The target was a CBS domain-containing protein from Alphaproteobacteria, and the sequence used may represent only one of its domains. The site comprised a strand, the loop leading into it and the helix following it, together with neighboring residues from an earlier helix and the N-terminal strand.

Target sequence: MYRIYSAPAGAEDIPPLERDRLLHKDVADMDEAIGWAAHMSRTGHAVLLIEGDDGTSLGAGEIASALRQRMS

The binder was a nanobody (VHH) of 124 residues, with the starting sequence: QVQLQESGGGLVQAGGSLRLSCAASGRTSSINTMGWFRQAPGKEREFVAAILLKFNITYDADSVKGRFAISRDNAKNTVYLQMNSLKPEDTAVYYCAASTSKSGRSDLSEYLYWGQGTQVTVSS

Predicted complex (target, then binder):
Amino acid sequence: MYRIYSAPAGAEDIPPLERDRLLHKDVADMDEAIGWAAHMSRTGHAVLLIEGDDGTSLGAGEIASALRQRMS
Amino acid sequence: QVQLQESGGGLVQAGGSLRLSCAASGRTSSINTMGWFRQAPGKEREFVAAILLKFNITYDADSVKGRFAISRDNAKNTVYLQMNSLKPEDTAVYYCAASTSKSGRSDLSEYLYWGQGTQVTVSS
Repeated sequence: MYRIYSAPAGAEDIPPLERDRLLHKDVADMDEAIGWAAHMSRTGHAVLLIEGDDGTSLGAGEIASALRQRMS
Repeated sequence: QVQLQESGGGLVQAGGSLRLSCAASGRTSSINTMGWFRQAPGKEREFVAAILLKFNITYDADSVKGRFAISRDNAKNTVYLQMNSLKPEDTAVYYCAASTSKSGRSDLSEYLYWGQGTQVTVSS
């Protein structure tokens, strides 16, 4: 289970630790999580954090890198 | 507990390519992240690239984006750094590193295991 945290454009300064101020989506696996992040990015959102119940944690930089790799 | 051995360094002309390898041995089952750092003379060790092994998710430093690519061999505990379009400023000792953390992949303090380093020298 993975949770993707995002914010609308213009709200990118919300700290990831203030998760209750962020939009979130729960998905079953990492492939779905990256797919949702790509969707949110295309619709003008900042994708800030992906957390898994397996201890996985991706910050915005790692997420941006993962999105670029899907396009290659 | 974990031993890292780099190979593939050397002397190359600017614009050339090298591929570094890092083989991990020992108690590798707890390793979740492997990465590359580099240190030029008189400078602090800096992050180059990392890979989260379970998902093959990679992260590159801005200074090497589009030129370097980290990858792994799924059948081996080996990661690679493909270095293309090399510049003299890429000259450094390159270190392989490994971490039990599933986060903080650019943070040098998260890496518990280090190789001895391999020299890359880029001549103009």

All structures and outcomes described here were computed by a structural model and, although plausible, were not verified by measurement. Residues are numbered sequentially along each chain, without an antibody numbering scheme. Mutations were made only in the binder, and each step was compared with the best design so far, called the template.

At the start, the binder's CDR2 lay against target M30 and the helix from G61 to Q69. Its CDR3 paired with the target strand at S57 and formed a salt bridge with target E62.

The first step changed L to W at position 52 and Y to L at position 59, both in CDR2, and K to Q at position 102 in CDR3. Computed binding went down. Originally, binder L52 had grazed target T56 and L58, Y59 had rested on target G61 and E62, and K102 had run along target D54 to S57. The model could not place the variant reliably, and no single mutation could be blamed.

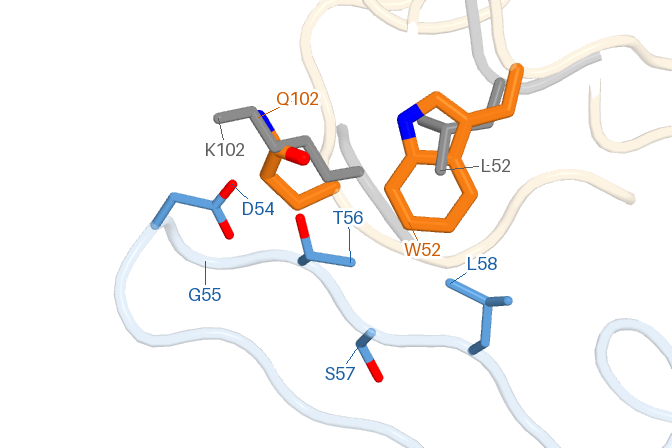
K to Q at position 102 and L to W at position 52 near target D54 to L58, with old side chains gray, new ones orange and target residues blue. Only one of the repeated predictions is pictured each time, with dashes for its possible hydrogen bonds; the text follows the consensus of the predictions, so the two can differ.

Mutating Y to H at position 59 alone was favored by the calculation. Histidine kept the contacts with target G61 and E62, and binder I57 gained packing against target L58. The smaller ring may have let CDR2 sit closer to the helix. This design became the template.

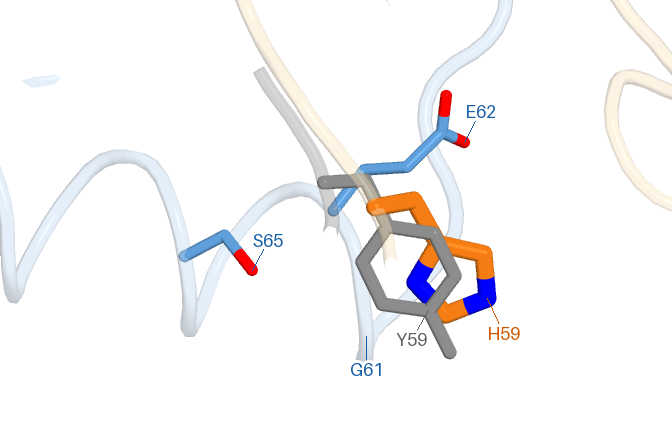
Y to H at position 59, with target G61, E62 and S65.

With F to Y at position 55 in CDR2, computed binding dropped sharply. The phenylalanine had lain against target M30, whereas the variant had no dependable placement. The added hydroxyl may have been hard to accommodate beside this nonpolar contact.

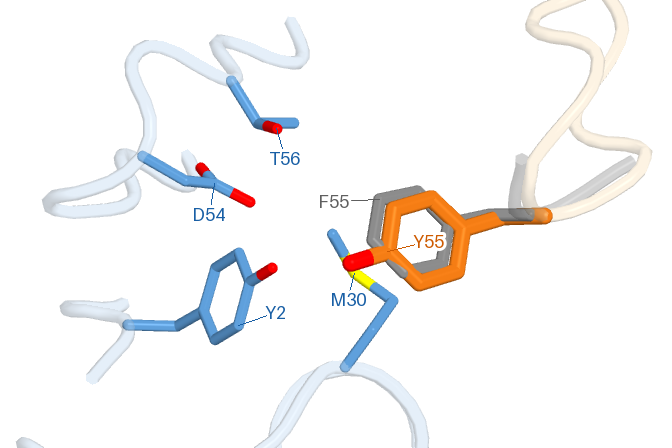
F to Y at position 55, laid onto the earlier design's pose, with target Y2, M30, D54 and T56.

The next step, R to M at position 105 in CDR3, raised computed binding and supplied a new template. Arginine had made the salt bridge with target E62 and a hydrogen bond to the backbone of target S57. Methionine gave these up but still packed against E62 and bonded to it through its own backbone. In CDR2, F55 reached target Y2, H59 bonded to target S65 and the T58 backbone bonded to target Q69, while I57 left target L58. The better fit across the site apparently outweighed the lost charge pair.

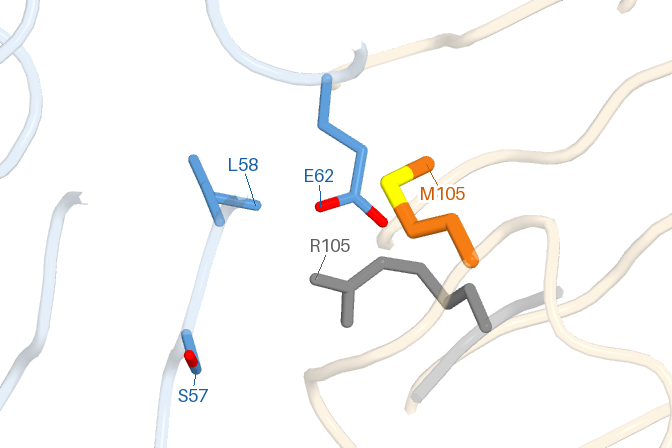
R to M at position 105, with target S57, L58 and E62.

Combining F to W at position 55, K to S at position 102 and G to S at position 104 was disfavored by the calculation. None of the new residues held a stable contact, so the packing of binder F55 on target Y2 and M30 and the pairing of binder K102 with target S57 both disappeared. Binder G104 had only brushed the target. The binder shifted, bringing I57 onto target A66 and taking its framework K65 away from target R68.

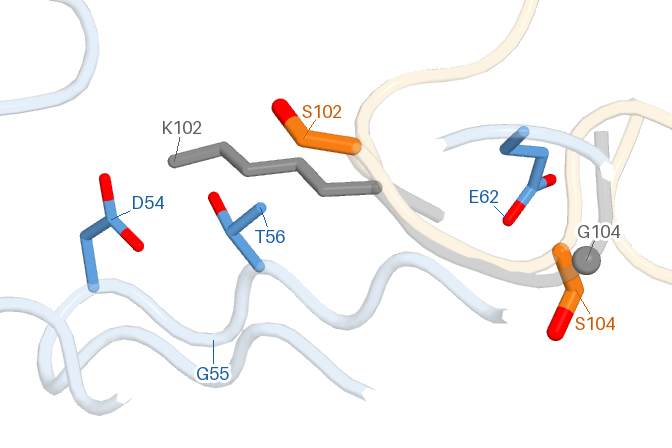
K to S at position 102 and G to S at position 104, with target D54, G55, T56 and E62.

Computed binding went up with T to L at position 58 in CDR2 and S to G at position 103 in CDR3. Leucine kept the backbone hydrogen bond to target Q69 and replaced threonine's side-chain bond with packing. Glycine gave up serine's packing on target S57, and neighboring G104 gained a backbone bond to target E62, perhaps through added loop flexibility. Binder I57 lost contact with target M30. The two mutations were not separated, and both were carried forward.

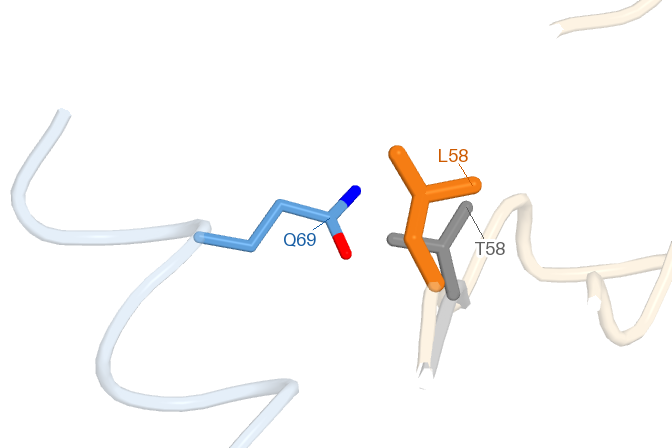
T to L at position 58, with target Q69.

Changing F to H at position 55 together with M to R at position 105 lowered computed binding steeply. The old side chains had packed against target Y2 and M30 and against target E62, respectively, and no reliable complex emerged without them. Earlier templates had tolerated arginine, which cast suspicion on the smaller, more polar histidine without isolating its effect.

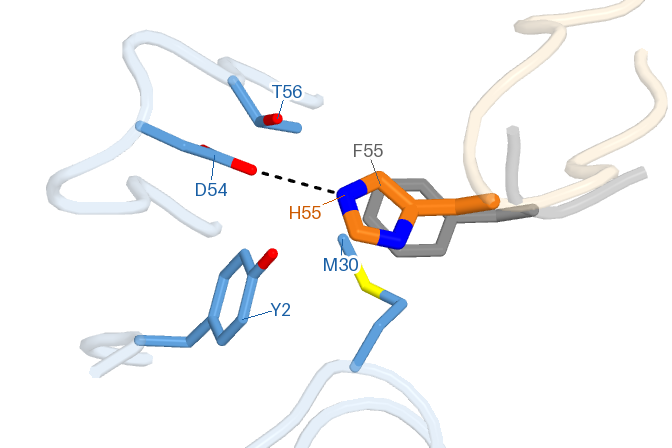
F to H at position 55, with target Y2, M30, D54 and T56.

The calculation disfavored S to M at position 106 in CDR3. Serine had made only glancing contact with target E62, and methionine found no lasting partner. The contacts did not explain the loss.

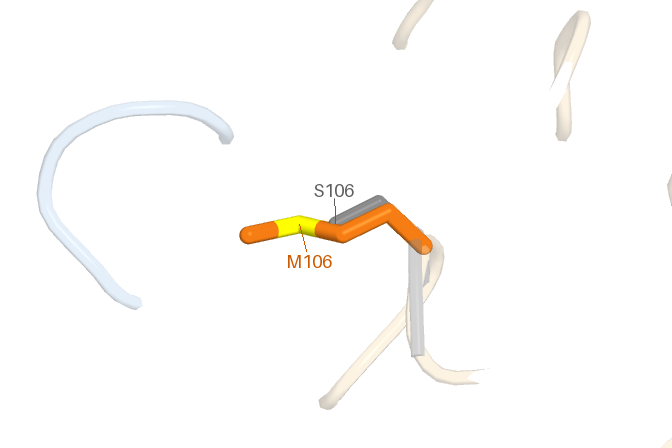
S to M at position 106, with no target residue close enough to be drawn.

For L to M at position 58, computed binding was essentially unchanged, and the template kept leucine. Methionine, also nonpolar and similar in size, reproduced the packing and the backbone bond at target Q69.

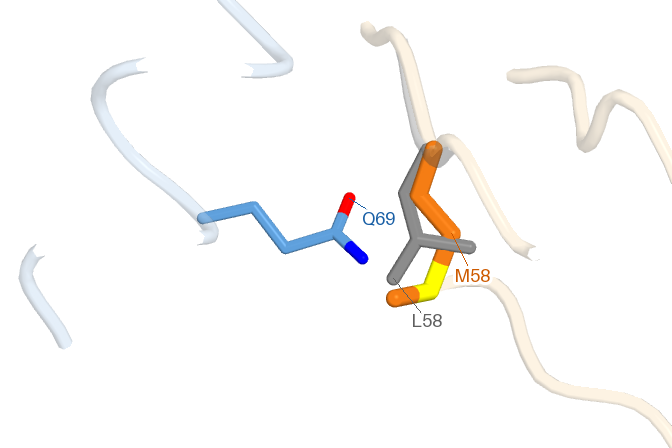
L to M at position 58, with target Q69.

A large fall in computed binding followed I to N at position 57 in CDR2. Isoleucine had packed against target A66, whereas asparagine only skimmed target M30, I34, L58, A66 and Q69. This mostly hydrophobic patch probably offered little to satisfy a polar amide. A new salt bridge between binder D60 and target R68 did not compensate.

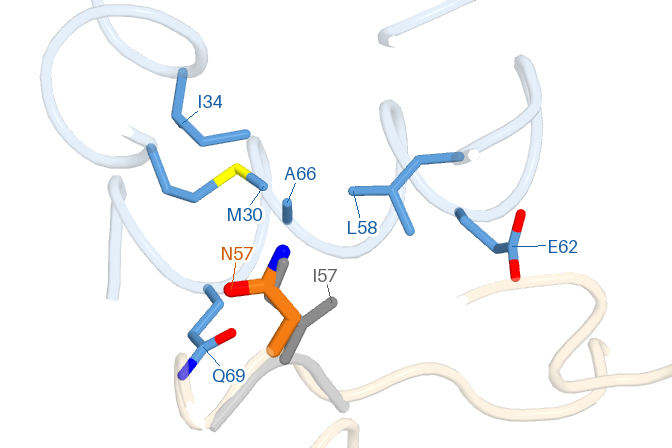
I to N at position 57, with target M30, I34, L58, E62, A66 and Q69.

When F to Y at position 55 was tried on the current template, computed binding went down, though less severely than before. Tyrosine stayed on target M30 but exchanged packing on target Y2 for hydrogen bonds to Y2 and D54. The salt bridge to target D54 passed from binder K54 to K102. The polar contacts appeared to be a poor trade for the fit of the plain ring.

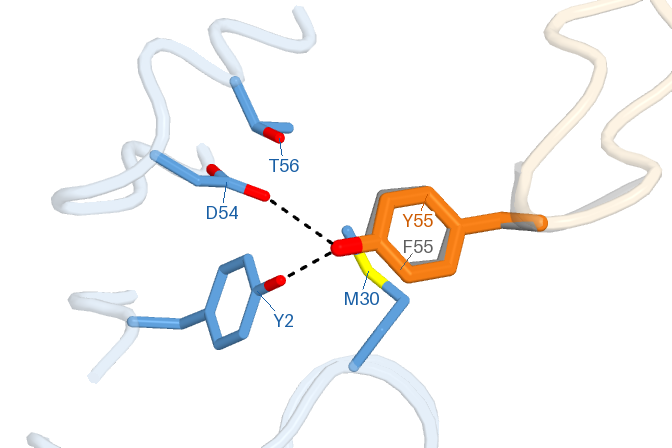
F to Y at position 55, with target Y2, M30, D54 and T56.

Mutating N to S at position 56 in CDR2 left computed binding about level, and asparagine was retained. Both residues bonded to target Q69 through the backbone, which likely made the side chain less important.

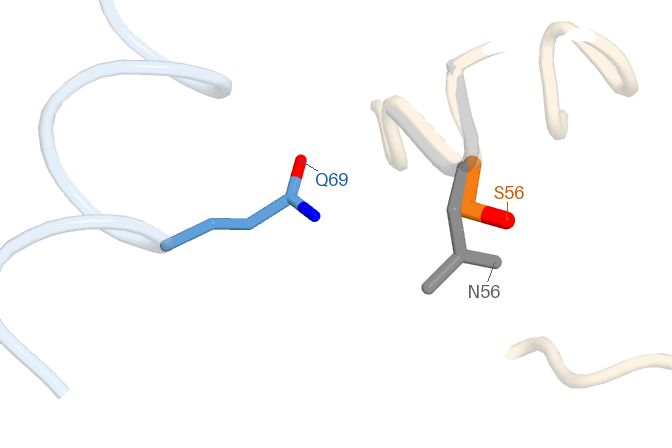
N to S at position 56, with target Q69.

The calculation strongly disfavored F to I at position 55. Isoleucine still touched target M30 but no longer packed against target Y2, and binder K54 lost its salt bridge with target D54. Hydrophobicity alone seemed insufficient without the reach and flat face of the ring.

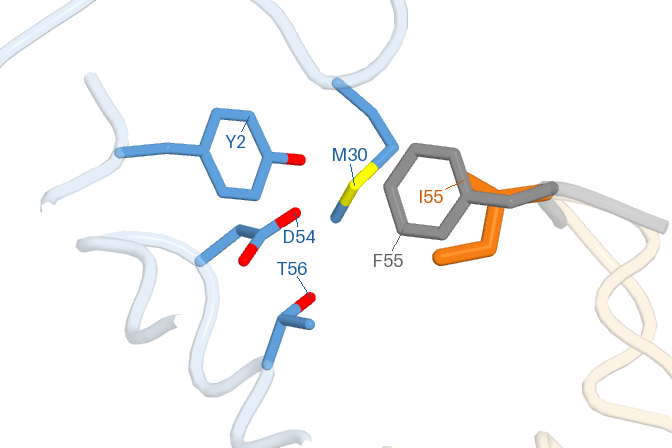
F to I at position 55, with target Y2, M30, D54 and T56.

With K to S at position 54 in CDR2, computed binding hardly moved, and the template stood. Serine lost the salt bridge to target D54, but binder K102 took it over, giving up its bond to the D54 backbone and its packing on target G55. This exchange may have masked the loss.

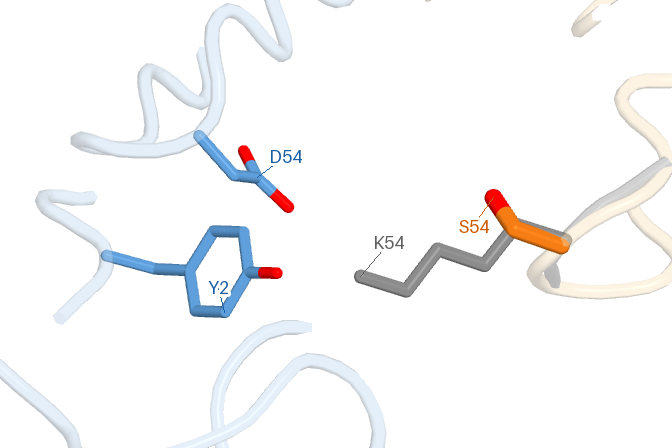
K to S at position 54, with target Y2 and D54.

Pairing F to Y at position 55 with L to I at position 58 reduced computed binding. Tyrosine again bonded to target Y2 and D54 in place of packing on Y2, and binder K102 gained a salt bridge with D54. Isoleucine kept the backbone bond to target Q69 but lost the packing there. Because tyrosine alone had been disfavored, the cost of isoleucine remained uncertain.

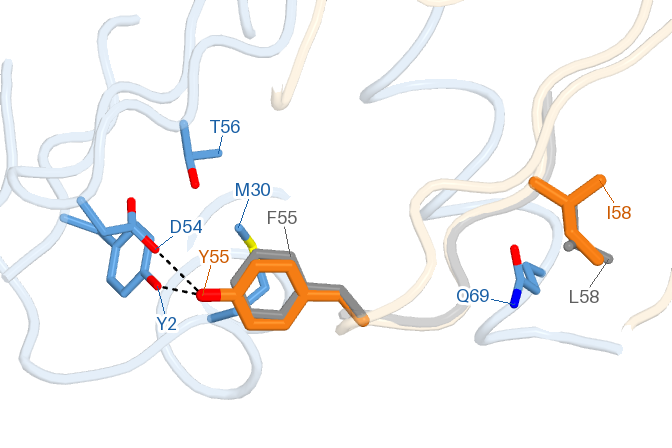
F to Y at position 55 and L to I at position 58, with target Y2, M30, D54, T56 and Q69.

A step combining T to V at position 33 in CDR1 with K to L at position 102 and E to R at position 110 in CDR3 was favored by the calculation. Leucine preserved the backbone pairing with target S57 and the packing on target G55 and T56, and it packed against target D54 where lysine had bonded to the backbone. Positions 33 and 110 made no persistent target contact before or after. Leucine was thus the only new residue at the interface, but indirect effects of the others could not be excluded. All three mutations were kept.

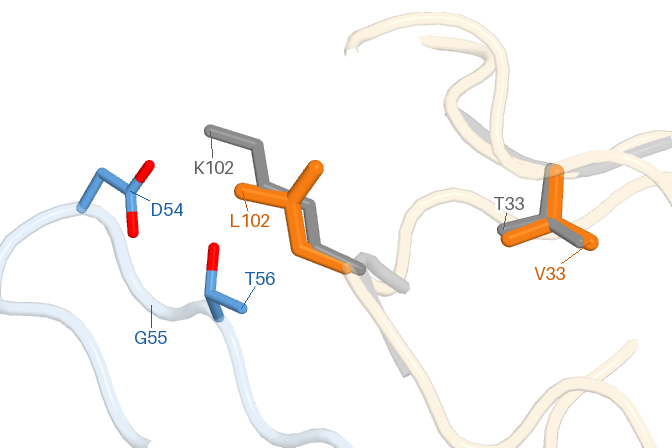
K to L at position 102 and T to V at position 33, with target D54, G55 and T56.

This design was the best overall, with a confidently modelled interface and computed binding far above that of the start. It carried the new binder residues V33, L58, H59, L102, G103, M105 and R110.

Final sequence: QVQLQESGGGLVQAGGSLRLSCAASGRTSSINVMGWFRQAPGKEREFVAAILLKFNILHDADSVKGRFAISRDNAKNTVYLQMNSLKPEDTAVYYCAASTSLGGMSDLSRYLYWGQGTQVTVSS

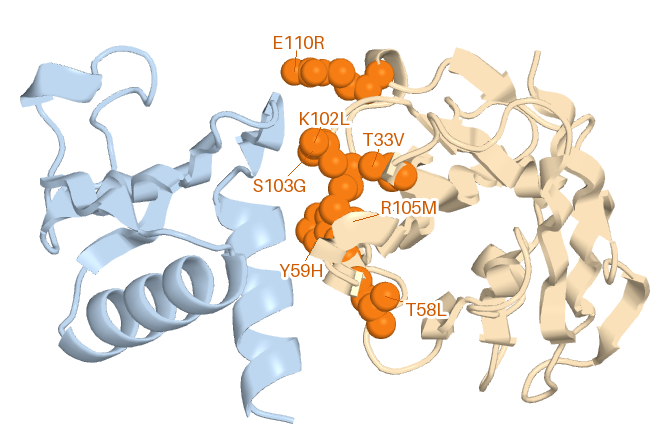
The final complex, with the target pale blue, the binder pale orange and side chains that differ from the start as orange spheres.

Overall, the predictions favored close packing supported by backbone hydrogen bonds. In CDR2, they favored phenylalanine at position 55 against target Y2 and M30, a hydrophobic isoleucine at 57 against target A66, leucine or methionine at 58 against target Q69, and histidine at 59 against target G61, E62 and S65. In CDR3, they favored backbone pairing of position 102 with target S57 and methionine at 105 against target E62. Leucine at 102 and glycine at 103 were supported only in combination with other mutations, while binder positions 54 and 56 each tolerated serine.

The predictions argued against replacing binder F55, since every variant that did so was disfavored, and against a polar amide at 57 or a bulky methionine at 106. Salt bridges were an unreliable guide, because computed binding rose when the one to target E62 was removed and fell in variants that gained others.